An aspartate sits on a helix of small ribosomal subunit protein uS8 from Flavobacterium psychrophilum, near a second helical stretch that offers leucines and a glutamine. This surface is the target of a 120-residue nanobody. Every structure and binding outcome here is computed, and none is measured.

Target sequence: MYTDPIADYLTRVRNAAKANHKVVEIPASNMKKEITKILFDQGYILSYKFEDNAVQGSIKIALKYDKVTKESVIRDIQRISKPGLRKYSGSSTIPRILNGLGIAIVSTSKGLMTGKLAKQLNVGGEVICYVY

Starting nanobody: EVQLVESGGGLVQAGGSLRLSCAASGFTFSIYYSYWYRQAPGKEREWVAAITLSGSIYYADSVKGRFTISRDNSKNTVYLQMNSLKPEDTAVYYCNVATRDYYLSDYEYWGQGTQVTVSS

A model of the two together, with the target as the first chain:
């Protein structure tokens, strides 16, 4: 059985958004925190808070919904690179998502970033997920 | 109306320092990426540094360790502290920002540029 904490994080966010929850709370890790920052930077979530306590930190995410349609701003999240099947891309070949309507999150030697930023910095890396 | 105004350029001797500022006004939506670019005469514009809304920072290899990007949200201003300046740093420096509206449509804005000249 493969353990994939990032897939678990993405699934919890996706499920909470589909269920129209206001907040989702997830056990913290550095990579989860970095994904959360990217979701916030890119406007997919309303806000976030890291609660770094002595036992285990947590991430609280305030989910974002359209004020008129009440639909979730996060439409889908797809885990791409997994334990047992890693996916990599060069800076110039990072896939476009929905012709630029979504984003790719890439783990690079310069850190976790969007595909757009990775292209500008001329770095490639492991494609973690797509968000749309 | 959105405006980006760079300042702080000038003439400086090699080894010196300058601090560039990019003051932003009129923005309705959050700026998710702020960049500094530069363009030397006869060369293509090149990326120098970036800072994100959440505070992640990136540098081009040519300036890493010498330049520092920072942001003051209370003043809506992005800074580029340039230390240990070299003649090859001579260029027009541009502020560039990316924003998204409520529907996640992207918009990009550029400043007019500020000249930095480093003499030997």
């Amino acid at each position: 059985m493969y353990t994939d904490p990032i897939a678990d994080y993405l699934t919890r966010v996706r499920n909470a958004a589909k269920a129209n929850h206001k907040v989702v709370e997830i056990p913290a890790s550095n990579m989860k925190k970095e994904i959360t920052k990217i979701l916030f930077d890119q406007g997919y979530i309303l806000s976030y808070k890291f609660e770094d306590n002595a036992v285990q930190g947590s991430i609280k995410i305030a989910l974002k919904y359209d004020k008129v349609t009440k639909e979730s701003v996060i439409r889908d999240i797809q885990r791409i690179s997994k334990p047992g099947l890693r996916k990599y891309s060069g800076s110039s070949t990072i896939p476009r998502i929905l012709n630029g309507l979504g984003i790719a999150i890439v783990s690079t030697s310069k850190g976790l970033m969007t595909g757009k930023l990775a292209k500008q910095l001329n770095v490639g890396g492991e494609v973690i997920c797509y968000v749309y | 109306e959105v405006q980006l105004v760079e300042s702080g350029g000038g003439l400086v001797q090699a080894g010196g320092s300058l601090r560039l500022s990019c003051a932003a006004s009129g923005f309705t939506f959050s700026i998710y990426y702020s960049y500094w670019y530069r363009q030397a005469p006869g060369k293509e514009r090149e990326w120098v540094a970036a800072i994100t809304l959440s505070g992640s920072i990136y540098y081009a290899d040519s300036v890493k360790g010498r330049f520092t990007i920072s942001r003051d949200n209370s003043k809506n201003t992005v800074y580029l502290q340039m230390n240990s300046l070299k003649p090859e740093d001579t260029a027009v420096y541009y502020c560039n920002v990316a924003t998204r509206d409520y529907y996640l449509s992207d918009y990009e804005y550029w400043g007019q540029g500020t000249q930095v000249t480093v003499s030997s």

Numbering runs sequentially along each chain, with no antibody scheme. Every swap is in the binder, and each candidate is built from the incumbent, the best design so far.

The binder's Tyr33, in CDR1, hydrogen-bonds to the target's Gln42 and Thr114 and rests against Leu117. Would you expect p.Tyr33Ile to help this binder engage the target?

Result: Yes, it is predicted to help, and it becomes the incumbent. Ile33 gives up the hydrogen bonds but keeps the Leu117 contact. A compact hydrophobic group probably suits this spot better than a long polar ring.

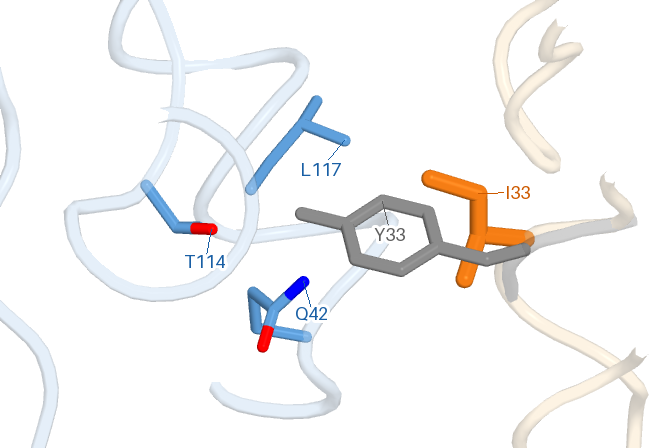
The p.Tyr33Ile swap beside target Gln42, Thr114 and Leu117, with the old side chain gray, the new one orange and target residues blue. The close-ups each come from a single predicted structure, whose polar contacts are dashed; the text goes by what most predictions agree on, which may be fewer bonds.

The new Ile33 leans on the target's Leu117. Does p.Ile33Leu make the binder stickier?

Result: No, it is modelled as less sticky, so isoleucine stays. Leu33 only grazes Leu117. The two are isomers, which suggests that shape matters here, with branching near the backbone giving the closer fit.

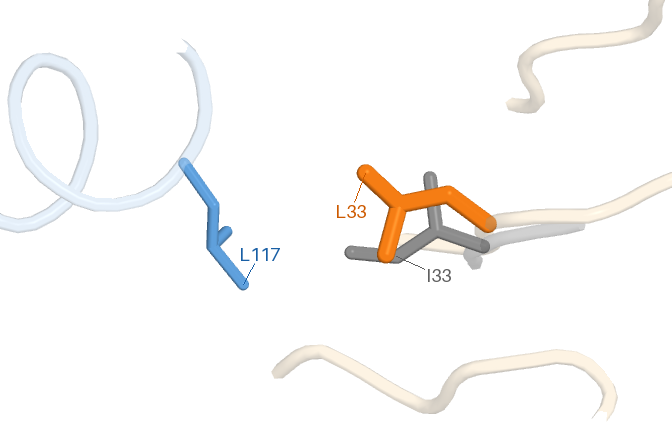
The p.Ile33Leu swap beside target Leu117.

In CDR3, Leu104 lies against the target's Gly43, Tyr44 and Val73. Does the p.Leu104Val variant bind less or more avidly than the incumbent?

Result: Less avidly, by prediction, and it is dropped. Valine retains only Tyr44 and seems too short to span this patch.

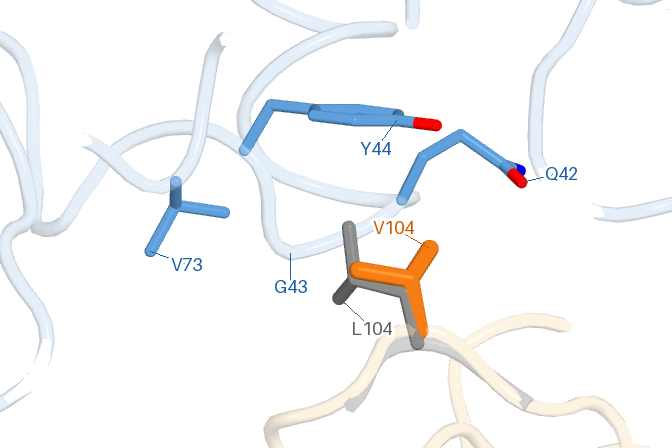
The p.Leu104Val swap near target Gln42, Gly43, Tyr44 and Val73.

Tyr58, in CDR2, covers the target's Lys110, Met113, Leu117 and Leu121 and hydrogen-bonds to the backbone of Leu112. Is the p.Tyr58Asp variant a stronger binder than the incumbent?

Result: No, it is predicted to be far weaker, and Tyr58 stays. The variant cannot be placed reliably on the target. A short, charged side chain presumably neither covers this greasy surface nor reaches the backbone beyond.

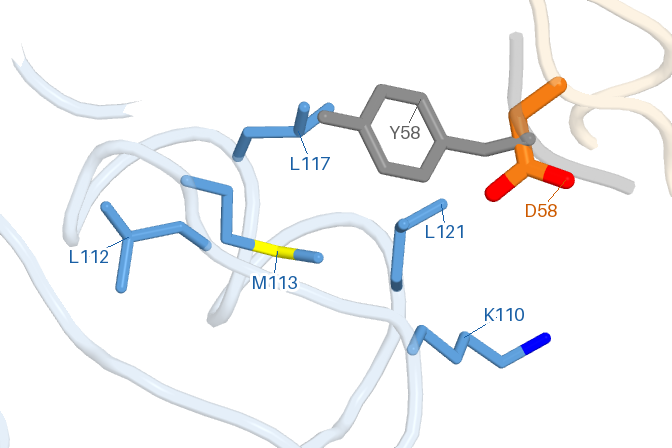
The p.Tyr58Asp swap with target Lys110, Leu112, Met113, Leu117 and Leu121.

Tyr102, in CDR3, just brushes the target's Asp66 and Lys67. Would you expect p.Tyr102Phe to improve engagement?

Result: No, computed engagement seems unaffected, and the incumbent stands. Phenylalanine makes no lasting contact, so the lost hydroxyl apparently contributes little.

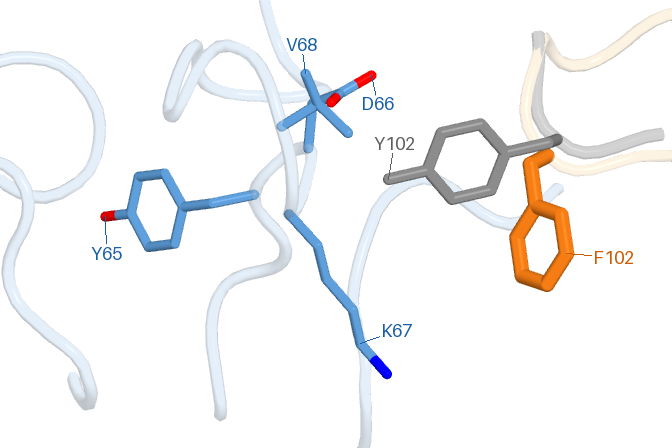
The p.Tyr102Phe swap near target Tyr65, Asp66, Lys67 and Val68.

Arg100, also in CDR3, lies along the target's Gln42, hydrogen-bonding to its side chain and backbone. Does p.Arg100Glu make the binder stickier?

Result: No, it is modelled as far less sticky and is discarded. Glu100 finds no stable partner, the binder shifts, and its Leu104 leaves the target's Gly43 and Tyr44. Glutamate cannot donate hydrogen bonds as arginine does, which may leave the loop unanchored.

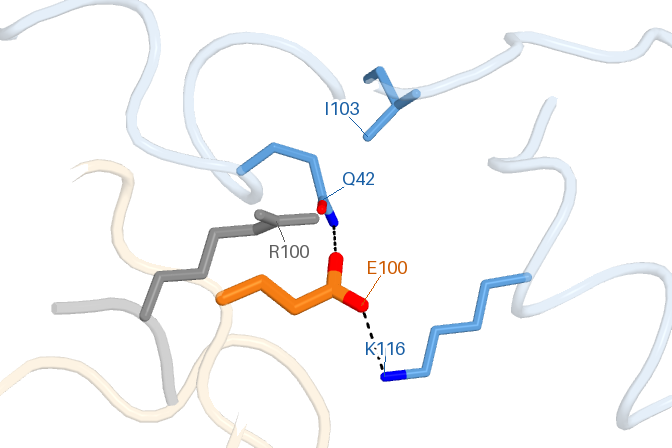
The p.Arg100Glu swap with target Gln42, Ile103 and Lys116.

Back at Tyr102, with its light touch on the target's Asp66 and Lys67, does p.Tyr102Thr bind less or more avidly than the incumbent?

Result: About equally avidly in the prediction, and tyrosine is retained. Threonine also lacks a lasting contact, so even the ring looks dispensable.

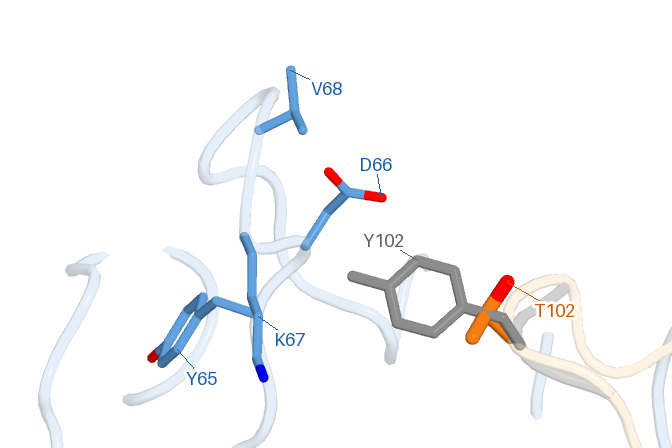
The p.Tyr102Thr swap near target Tyr65, Asp66, Lys67 and Val68.

Ser54, in CDR2, sits against the target's Lys37 and hydrogen-bonds to Asp41, the helix aspartate, through both backbone and side chain. Is the p.Ser54Gln variant a stronger binder?

Result: No, it is predicted to be far weaker, and serine stays. No dependable complex emerges. Glutamine can form hydrogen bonds too, but is probably too long for a loop held so close to the helix.

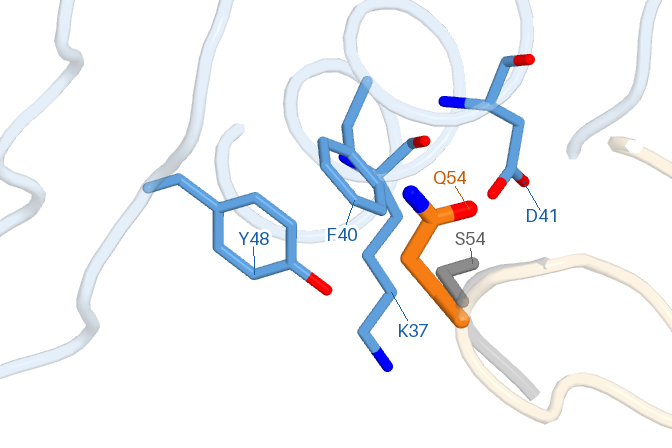
The p.Ser54Gln variant laid onto the earlier design's pose, with target Lys37, Phe40, Asp41 and Tyr48.

Thr52, in CDR2, also hydrogen-bonds to the target's Asp41, while Arg100 holds Gln42. Would you expect p.Thr52Ser/p.Arg100Pro to help engagement?

Result: No, the pair is predicted to hinder it greatly and is dropped. The binder's placement becomes uncertain. Serine keeps a hydroxyl, whereas proline removes arginine's donors and constrains the backbone. That makes proline the likelier cause, though the swaps are not tested separately.

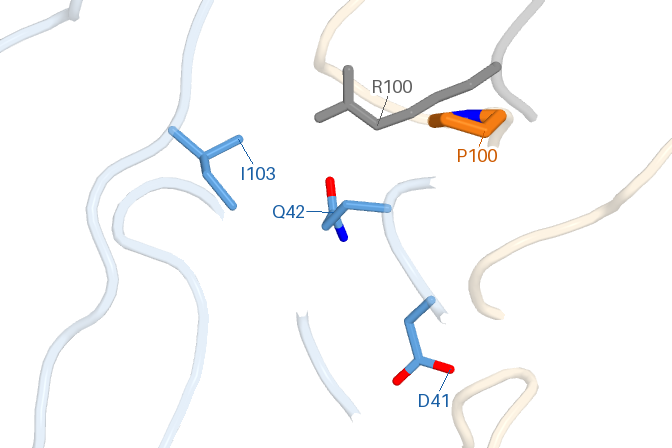
The p.Arg100Pro swap with target Asp41, Gln42 and Ile103.

Phe29, in CDR1, has no regular contact with the target, while Asp106, in CDR3, forms a salt bridge with its Lys116. Does p.Phe29Asp/p.Asp106Ser make the binder stickier?

Result: Yes, it is modelled as stickier and becomes the incumbent. Asp29 makes no lasting contact either, and Ser106 only skims Lys116. The contacts do not explain the gain, and neither swap can claim it alone.

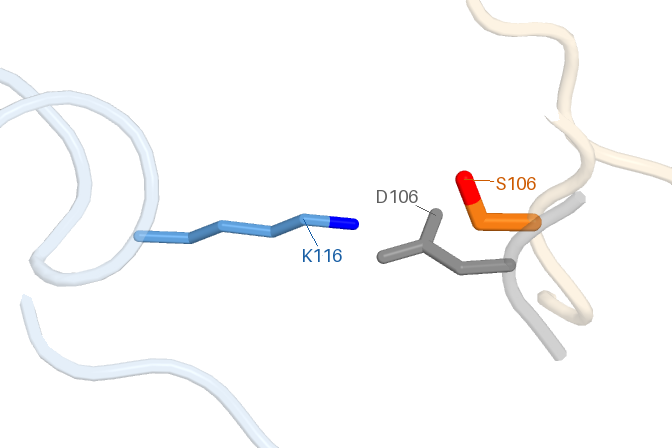
The p.Asp106Ser swap beside target Lys116.

Leu104 still rests on the target's Gly43, Tyr44 and Val73. Does p.Leu104Phe bind less or more avidly than the incumbent?

Result: Less avidly, by prediction, so leucine stays. The ring keeps those neighbours and reaches the target's Leu101, but the binder's Arg100 loses its bond to the Gln42 backbone. With valine also worse, the patch seems to prefer leucine's intermediate size.

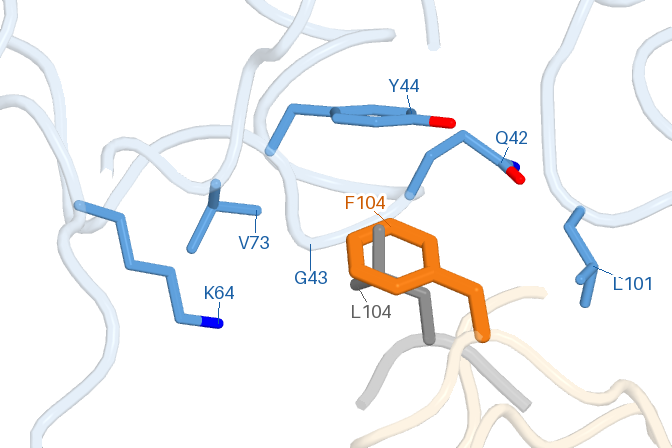
The p.Leu104Phe swap among target Gln42, Gly43, Tyr44, Lys64, Val73 and Leu101.

Tyr35, in CDR1, presses on the target's Leu117 and Gln120 and hydrogen-bonds to the latter. Ser56, in CDR2, grazes the target's Glu34 and Lys37. Is p.Tyr35Leu/p.Ser56Thr a stronger binder?

Result: Yes, it is predicted to be stronger and takes over as incumbent. Leu35 lightly touches Leu117, Gln120 and Leu121, and Thr56 behaves much as serine did. In the binder's framework, Tyr37 gains a hydrogen bond to Gln120 and Trp47 to the Leu121 backbone, although Arg100 loses its bond to the Gln42 backbone. The smaller residue at 35 may let the framework settle closer, but the swaps arrive together.

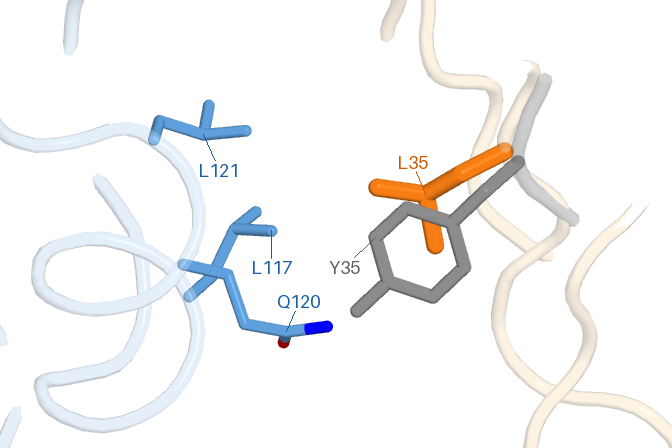
The p.Tyr35Leu swap with target Leu117, Gln120 and Leu121.

Asp29 has no regular target contact, and Leu35 brushes the target's Leu117, Gln120 and Leu121, while Ser54 remains against the target's Lys37 and bonded to Asp41. Taking the last of these, would you expect p.Ser54Leu to help engagement?

Result: No, it is predicted to hinder it greatly and is discarded. Again no reliable placement is found. Both polar and hydrophobic replacements fare badly, suggesting a need for a small side chain whose hydroxyl meets Asp41.

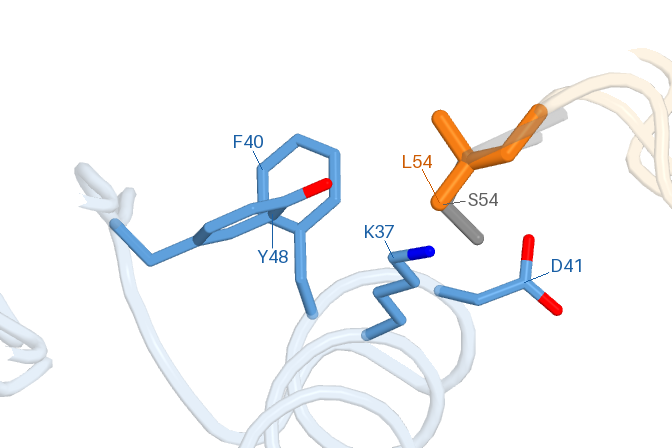
The p.Ser54Leu swap with target Lys37, Phe40, Asp41 and Tyr48.

Asp29 stays clear of the target, and Leu35 skims its Leu117, Gln120 and Leu121. Does restoring the starting residues with p.Asp29Phe/p.Leu35Tyr make the binder stickier?

Result: No, it is modelled as less sticky, and the incumbent stands. Phe29 has no lasting contact. Tyr35 rests on Leu117, and both it and the binder's Glu108 hydrogen-bond to Gln120, but the framework bonds from Tyr37 and Trp47 vanish. This fits the idea that tyrosine holds the framework away, though position 29 may contribute.

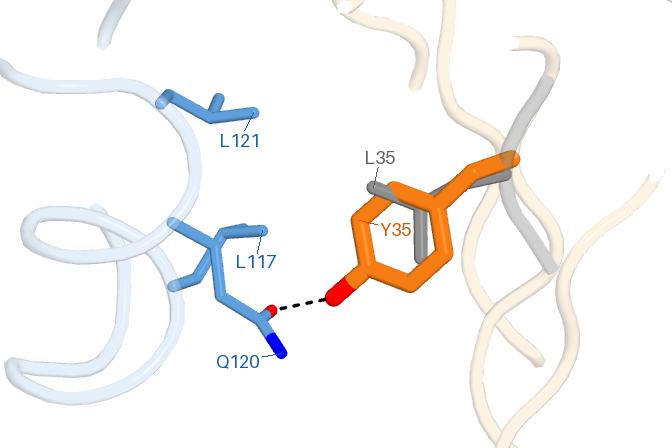
The p.Leu35Tyr swap with target Leu117, Gln120 and Leu121.

With Leu35 only lightly meeting the target's Leu117, Gln120 and Leu121, does p.Leu35Val bind less or more avidly than the incumbent?

Result: About equally avidly in the prediction, and leucine is retained. Valine merely brushes Gln120, so close packing from this position appears unnecessary.

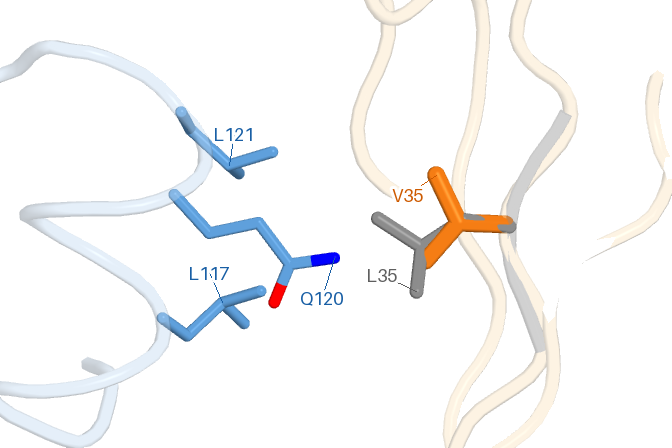
The p.Leu35Val swap with target Leu117, Gln120 and Leu121.

The best design overall carries p.Phe29Asp/p.Tyr33Ile/p.Tyr35Leu/p.Ser56Thr/p.Asp106Ser. It is predicted to bind far better than the starting nanobody, with a confidently modelled interface.

Final nanobody: EVQLVESGGGLVQAGGSLRLSCAASGFTDSIYISLWYRQAPGKEREWVAAITLSGTIYYADSVKGRFTISRDNSKNTVYLQMNSLKPEDTAVYYCNVATRDYYLSSYEYWGQGTQVTVSS

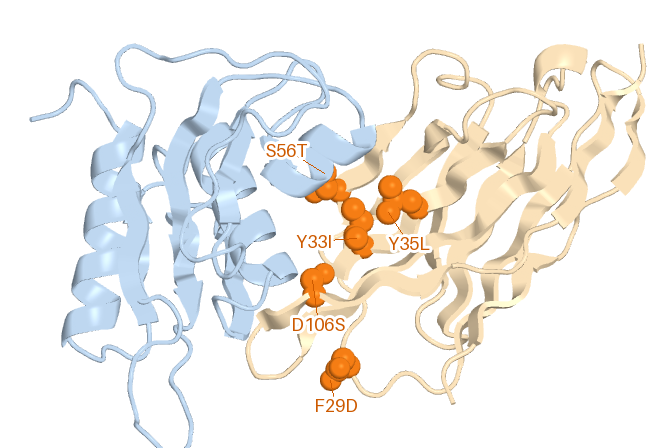
The whole final complex, with the target pale blue, the binder pale orange and side chains that differ from the start as orange spheres.

The predictions favor a binder that meets the target's Asp41 with small hydroxyl side chains, Ser54 alongside Thr52, and holds Gln42 with the hydrogen-bond donors of Arg100. They favor Tyr58 across the target's Met113, Leu117 and Leu121, isoleucine at 33 against Leu117, and leucine at 104 on Gly43 and Tyr44. More tentatively, they favor a modest aliphatic residue at 35, leaving room for the framework to reach the target's Gln120 and Leu121. Position 102 tolerates change, and the salt bridge to the target's Lys116 appears expendable. They argue against bulk at 54, an acid at 58 or 100, probably proline at 100, leucine at 33, and either valine or phenylalanine at 104.